Designing a nanobody against a Pseudomonas cold-shock domain protein

A phenylalanine sits at the heart of this site, with a methionine nearby, an acidic loop to one side and a lysine on a neighboring strand. They belong to the target, a cold-shock domain (CSD) protein from Pseudomonas. Every structure here, and every verdict on binding, is computed rather than measured.

Target sequence: MSEAKVAKVKMFNTKLKAGFLDYEIDEDDVVLPSEAVGSLDLKNGDEVSFEVIKKGDKHHATNVKLK

Starting nanobody: QVQLQESGGGLVMTGGSLRLSCAVSGRTLSDYTMAWFRQAPGKEREFVSGMFRDVPFPYSADSVKDRFTISRDKTKNTVYLQMNSLKPEDTAVYYCAAGSNTKVRYFMSAEGYDYWGQGTQVTVSS

This is the structural model for those sequences.
């Protein structure tokens, strides 16, 4: 079970509803994938709480909630 | 090793469109983060548009985000840059680049990429 973390949204693609979080693991930013965004209306700079899983070469956010 | 070959450059009038191609050989396109950069005379190479290998969405620089779109065709092992509404300030040599393990913080900089094409000239006239 991952610890909850907090970070700001960055490089967000509004059409695809995906982007990155300003939170590094292994010197790489966490991915904010579309399945984790769901119906949330996010934009760059929004602060979210999240958990992480490793998926391929990057860590992905899960259980994302707008703060 | 992976080799990149750009094509599709040329002379176009302001407001016109071009589609650049980057043929990837030696390796499978999907193993790489792919990006387009450009370099105008007297300027540094700048990021235009890119796509991580393991994240399913493209990203473009603010200066071109409404006009330029990166895409890829796995069947043809080719990356494209669709350029619409071209302006004289888009005149540059356009380079295709590939990175095997490109970190997010280096995605928009030349340091993020290991392999480069020779470039294709795009000239936008008034």
């Amino acid at each position: 079970m991952s610890e909850a973390k907090v970070a700001k949204v960055k490089m967000f693609n509004t059409k695809l509803k995906a982007g990155f979080l300003d939170y590094e693991i292994d010197e790489d930013d966490v991915v904010l994938p579309s399945e984790a965004v769901g119906s949330l209306d996010l934009k760059n700079g929004d602060e979210v709480s999240f958990e992480v899983i490793k998926k391929g070469d990057k860590h992905h956010a899960t259980n994302v909630k707008l703060k | 090793q992976v080799q990149l070959q750009e094509s599709g450059g040329g002379l176009v009038m302001t407001g016109g469109s071009l589609r650049l191609s980057c043929a990837v050989s030696g390796r499978t396109l999907s193993d790489y983060t792919m990006a387009w950069f450009r370099q105008a005379p007297g300027k540094e190479r700048e990021f235009v548009s890119g796509m991580f290998r393991d994240v399913p969405f493209p990203y473009s620089a603010d200066s071109v985000k409404d006009r330029f779109t990166i895409s890829r065709d796995k069947t043809k092992n080719t990356v494209y840059l669709q350029m619409n509404s071209l302006k004289p300030e888009d005149t540059a040599v356009y380079y295709c680049a590939a990175g095997s393990n490109t970190k997010v913080r280096y995605f928009m900089s030349a340091e993020g990429y290991d392999y480069w094409g020779q470039g294709t000239q795009v000239t936008v006239s008034s």

Numbering runs sequentially along each chain, not by an antibody scheme. Each mutation is made in the nanobody's baseline, the best design so far.

Does p.Pro58Val leave the nanobody binding better or worse? Far better, by prediction, and it becomes the baseline. Either residue at this CDR2 position makes a backbone hydrogen bond to target Asn13. Nearby, binder Phe57 gains contact with target Met11, while binder Val55 loses target Phe20. Removing proline's rigid ring may let the loop settle more comfortably.

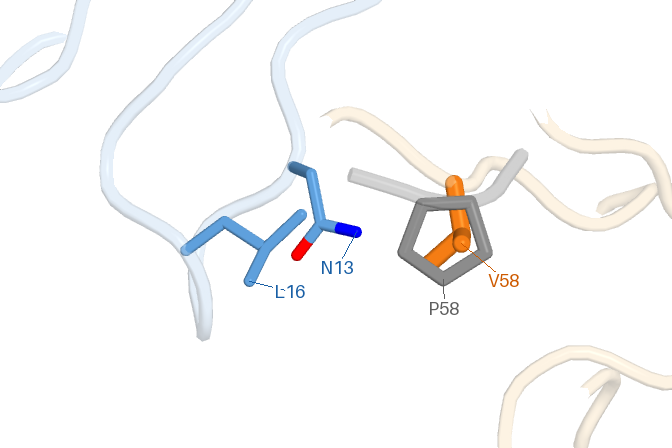
The p.Pro58Val site near target Asn13 and Leu16, with the old side chain gray, the new one orange and target residues blue. Throughout, dashed lines are the polar contacts of just the one model drawn; the text goes by what most predictions agree on, which may be fewer bonds.

Is the p.Phe57Met variant a tighter or a looser binder? Looser, the model predicts, so the baseline stands. Phe57, in CDR2, lies against target Met11, Asn13, Ala18, Gly19 and Phe20. Methionine keeps all but Met11, and its flexible chain probably covers this surface less well than a flat ring.

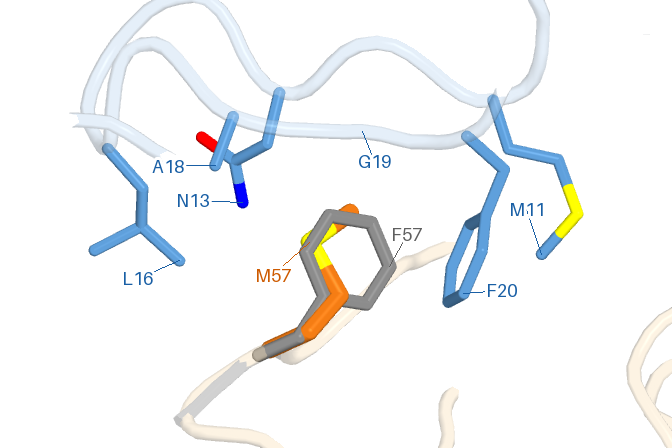
The p.Phe57Met site with target Met11, Asn13, Ala18, Gly19 and Phe20.

Does p.Val55Ile improve the fit? No, predicted binding is about unchanged, and valine stays. In CDR2, valine touches target Val31, while the longer isoleucine also reaches Phe20 and Lys58. Extra contact does not necessarily bring extra affinity.

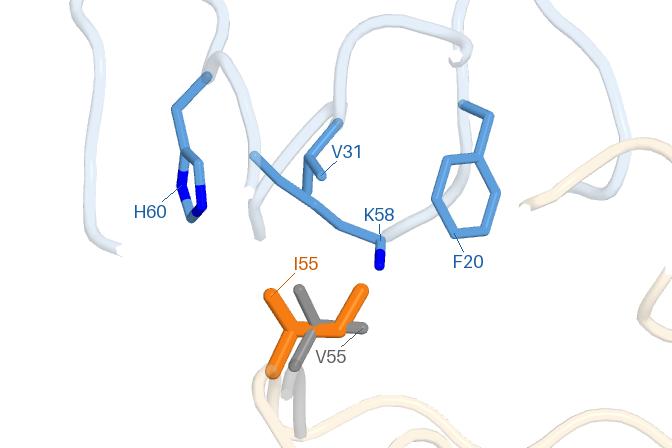
The p.Val55Ile site with target Phe20, Val31, Lys58 and His60.

Does binding rise after p.Thr33Asn? Yes, it is predicted to rise, and this mutation joins Val58 in the baseline. Neither residue at this CDR1 position touches the target consistently, so contacts do not explain the gain. An indirect effect on loop shape is possible.

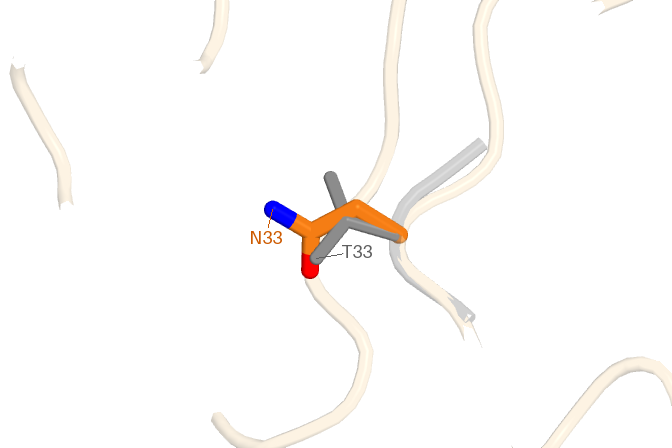
The p.Thr33Asn site, with no target residue close enough to be drawn.

Should the p.Phe52Ile variant bind worse than the baseline? Yes, it is expected to, and it is set aside. Phe52, in CDR2, rests on target Phe20 and Lys58, whereas isoleucine keeps only Phe20. Binder Asp54 also loses its salt bridge to Lys58, although binder Val55 now touches that lysine. The ring may help hold the lysine in position for pairing.

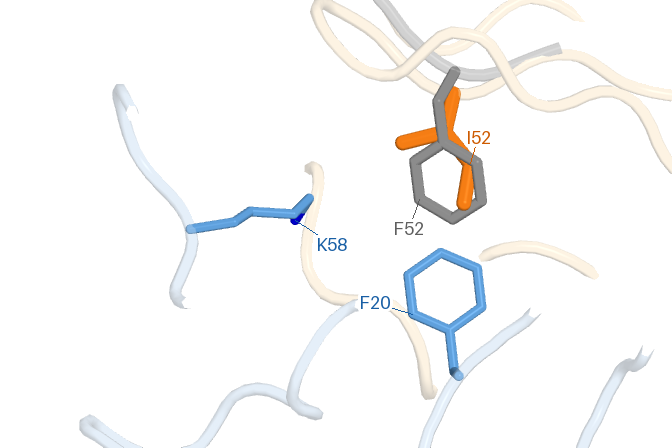
The p.Phe52Ile site with target Phe20 and Lys58.

Is binding better or worse with p.Val104Phe? Far worse in the prediction, so valine remains. This CDR3 valine nestles against target Met11, Phe20 and Asp29 and makes a backbone hydrogen bond to Asp28. Phenylalanine loses Met11 and that bond. Binder Arg105 gains a salt bridge to target Glu24, but binder Arg53 loses its own to target Asp57. The ring seems too bulky, shifting the wider interface.

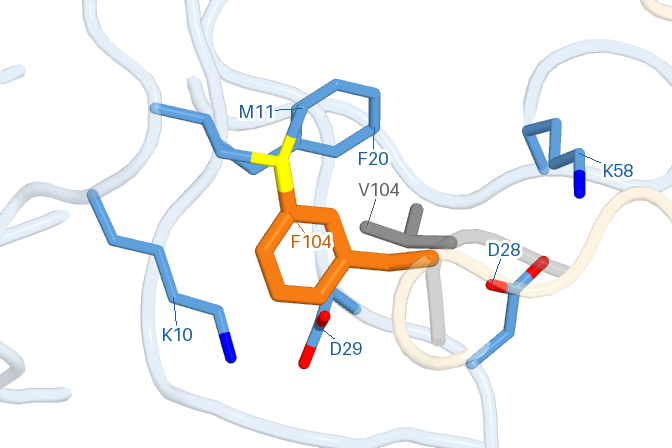
The p.Val104Phe site with target Met11, Phe20, Asp28 and Asp29.

Does p.Phe57Lys give a tighter or a looser binder? A much looser one, as computed, and it is dropped. The model cannot place this variant on the target with confidence, so its contacts are unknown. A charged, flexible side chain is presumably a poor substitute for the ring over target Met11 and Phe20.

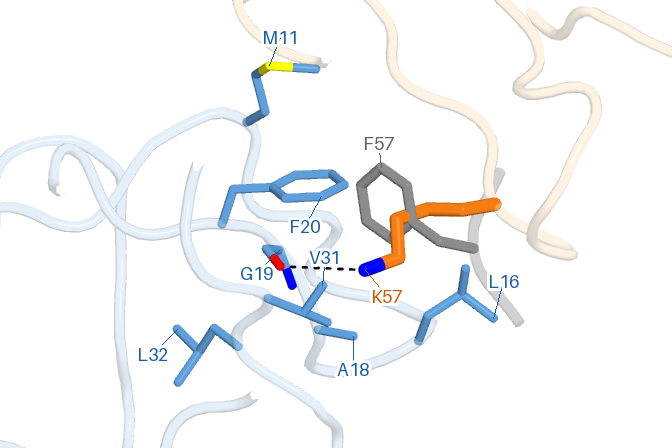
The p.Phe57Lys site with target Met11, Ala18, Gly19 and Phe20.

Does p.Arg53Lys make a better match to the target? No, modelled binding stays about the same, and arginine is kept. Arg53, in CDR2, forms a salt bridge with target Asp57, while lysine finds no lasting partner. That bridge apparently adds little, as is common when water competes for the charges.

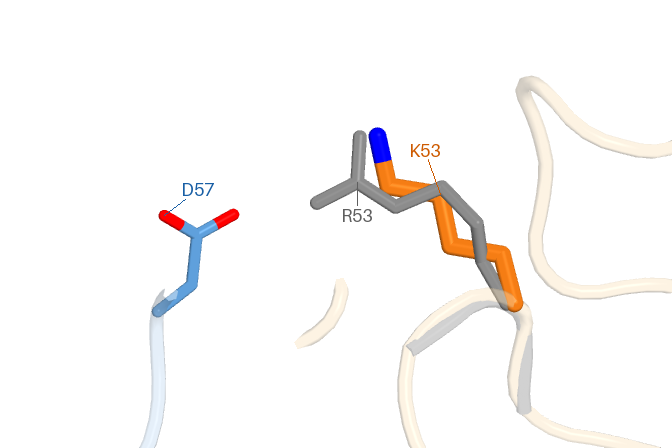
The p.Arg53Lys site with target Asp57.

Does p.Val58Asp raise binding? No, the prediction stays roughly flat, and the baseline holds. The backbone hydrogen bond to target Asn13 survives the switch from hydrophobic to acidic, suggesting that valine's greasy side chain is not essential.

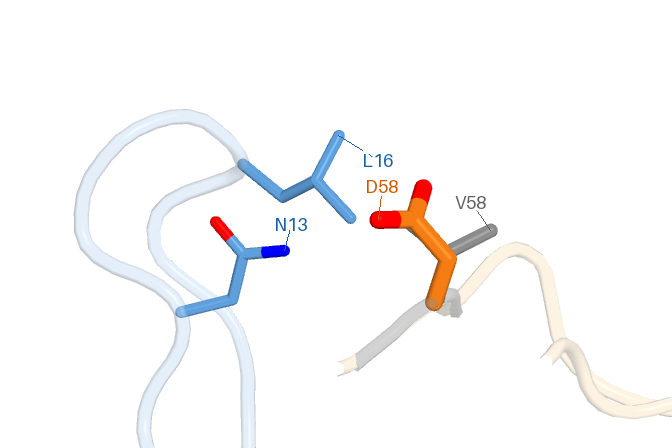
The p.Val58Asp site with target Asn13 and Leu16.

Would the p.Val58Ala variant bind worse? No, it is expected to bind about equally, and valine stays. Alanine keeps the same backbone bond to target Asn13, so valine's extra bulk appears dispensable.

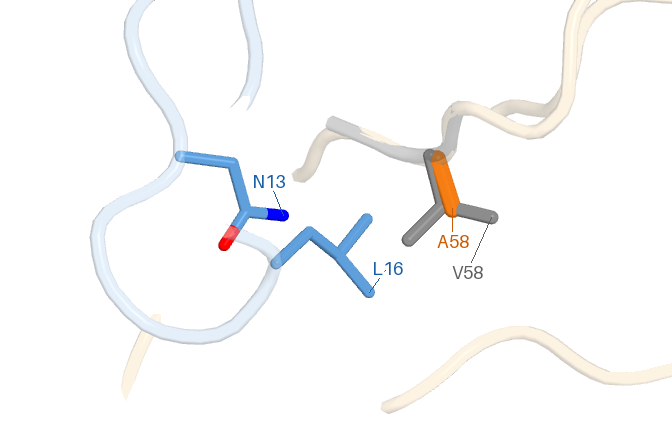
The p.Val58Ala site with target Asn13 and Leu16.

Is the nanobody better or worse off with p.Val58Gln? Neither, as predicted binding is about equal and the baseline is unchanged. This longer, polar residue also keeps the backbone bond to target Asn13. With such different side chains performing alike, the earlier gain probably came from removing proline.

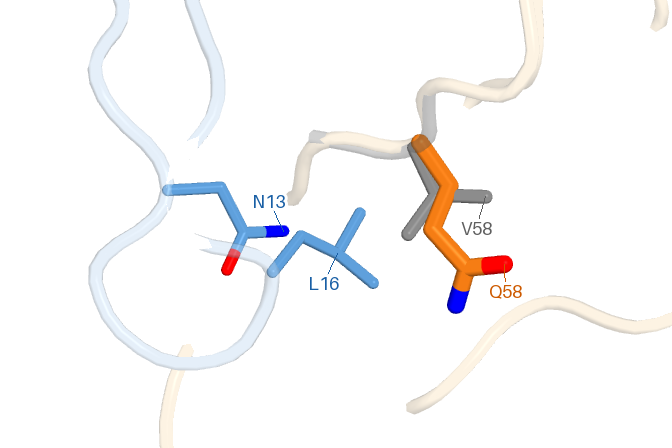
The p.Val58Gln site with target Asn13 and Leu16.

Does the p.Phe57Trp variant hold the target more tightly or more loosely? Far more loosely, by prediction, so phenylalanine stays. Tryptophan touches target Ala18 and Gly19 and hydrogen-bonds to the Ala18 backbone, but gives up Met11, Asn13 and Phe20. Binder Asp54 loses its salt bridge to target Lys58, and binder Arg105 its bond to target Glu27. Being aromatic is evidently not enough, and the larger ring probably cannot take phenylalanine's seat.

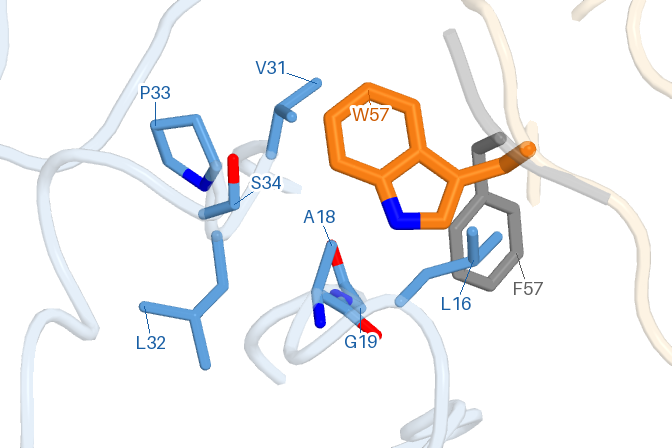
The p.Phe57Trp site with target Leu16, Ala18, Gly19 and Val31.

Does p.Phe107Arg improve complementarity? No, computed binding worsens sharply, and the mutation is discarded. Phe107, in CDR3, leans on target Met11, whereas the arginine variant yields no reliable bound arrangement. Putting a charge against that nonpolar side chain is a plausible cause.

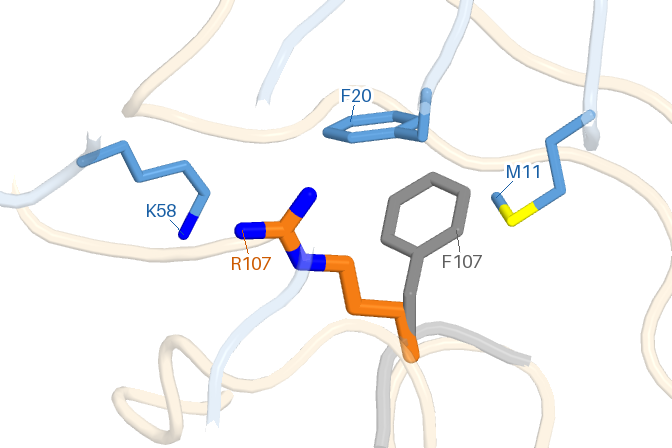
The p.Phe107Arg variant laid onto the earlier design's pose, with target Met11, Phe20 and Lys58.

Does binding go up after p.Arg105Asp? No, it is predicted to fall steeply, and arginine is retained. Arg105, in CDR3, hydrogen-bonds to the backbone of target Glu27. Aspartate instead pairs with target Lys10 but sits near the like charge of Asp29. Other contacts shift too, with binder Phe52 leaving target Lys58 and binder Arg53 leaving target Asp57. Repulsion from the acidic loop may outweigh the new salt bridge.

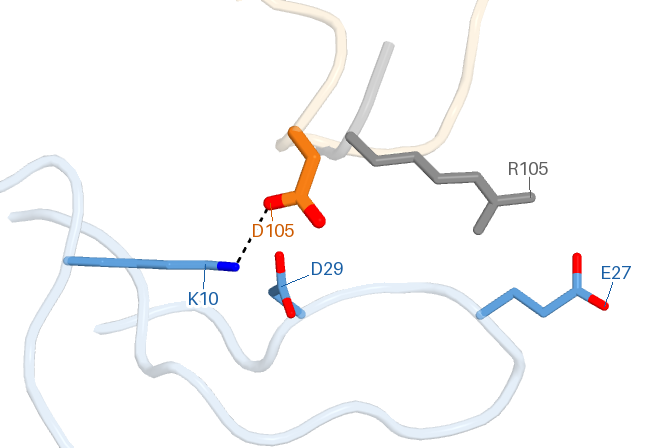
The p.Arg105Asp site with target Lys10, Glu27 and Asp29.

Should the p.Val104Ile variant bind worse than the baseline? Yes, far worse according to the model, so it is not kept. Isoleucine preserves valine's contacts with target Met11, Phe20, Asp28 and Asp29, so these do not explain the drop. Its neighbors change partners, however. Binder Lys103 trades its salt bridge with target Glu27 for a bond to the Asp26 backbone, and binder Arg105 pairs with target Glu24. Even one extra carbon may displace CDR3.

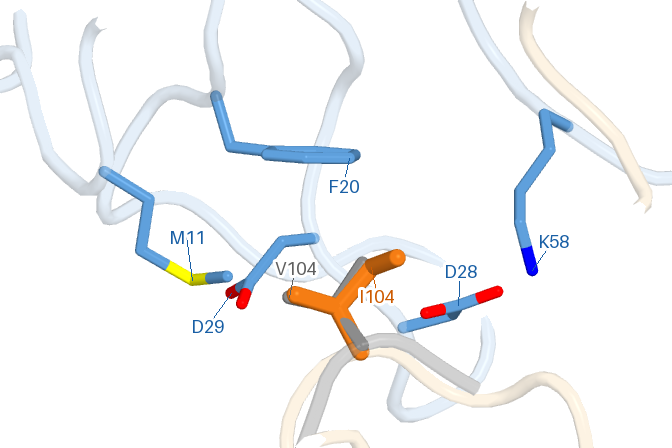
The p.Val104Ile site with target Met11, Phe20, Asp28 and Asp29.

Does p.Thr102Trp leave binding better or worse? Much worse, as modelled, and threonine stays. Thr102, in CDR3, makes a backbone hydrogen bond to target Lys58. Tryptophan loses it and only grazes Asp28 and Lys58, suggesting that its bulk keeps the loop from approaching closely.

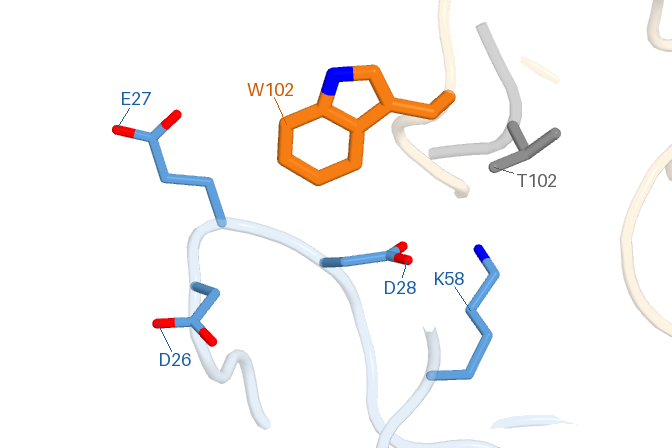
The p.Thr102Trp site with target Asp26, Glu27, Asp28 and Lys58.

The best design overall is p.Thr33Asn/p.Pro58Val. It is predicted to bind far better than the starting nanobody, with moderate confidence in the modelled interface.

Final nanobody: QVQLQESGGGLVMTGGSLRLSCAVSGRTLSDYNMAWFRQAPGKEREFVSGMFRDVPFVYSADSVKDRFTISRDKTKNTVYLQMNSLKPEDTAVYYCAAGSNTKVRYFMSAEGYDYWGQGTQVTVSS

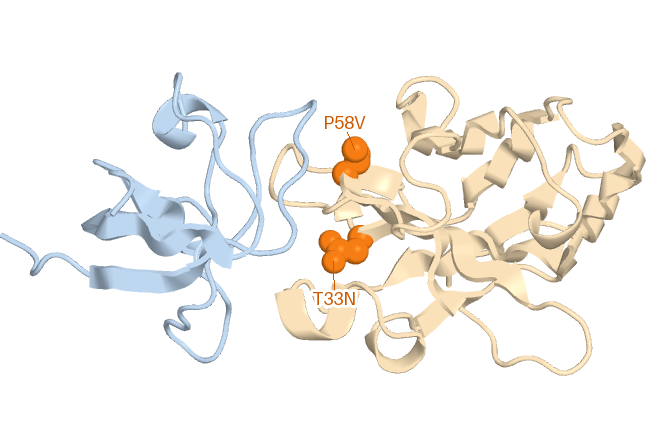
The final complex, with the target pale blue, the binder pale orange and the side chains of p.Thr33Asn/p.Pro58Val as orange spheres.

So what does this target want? The predictions favor closely sized hydrophobic side chains over target Met11 and Phe20: phenylalanine at binder positions 52, 57 and 107, and valine at 104. Beside the acidic loop they favor arginine over aspartate at binder 105. At 102 they favor a compact threonine, with its backbone bond to target Lys58.

Elsewhere in the binder, the predictions prefer asparagine to threonine at 33 and accept every tested replacement for proline at 58, while 53 tolerates lysine and 55 isoleucine. They argue against added bulk at 57, 102 or 104, a positive charge at 57 or 107, and trading the rings at 52 or 57 for nonaromatic chains.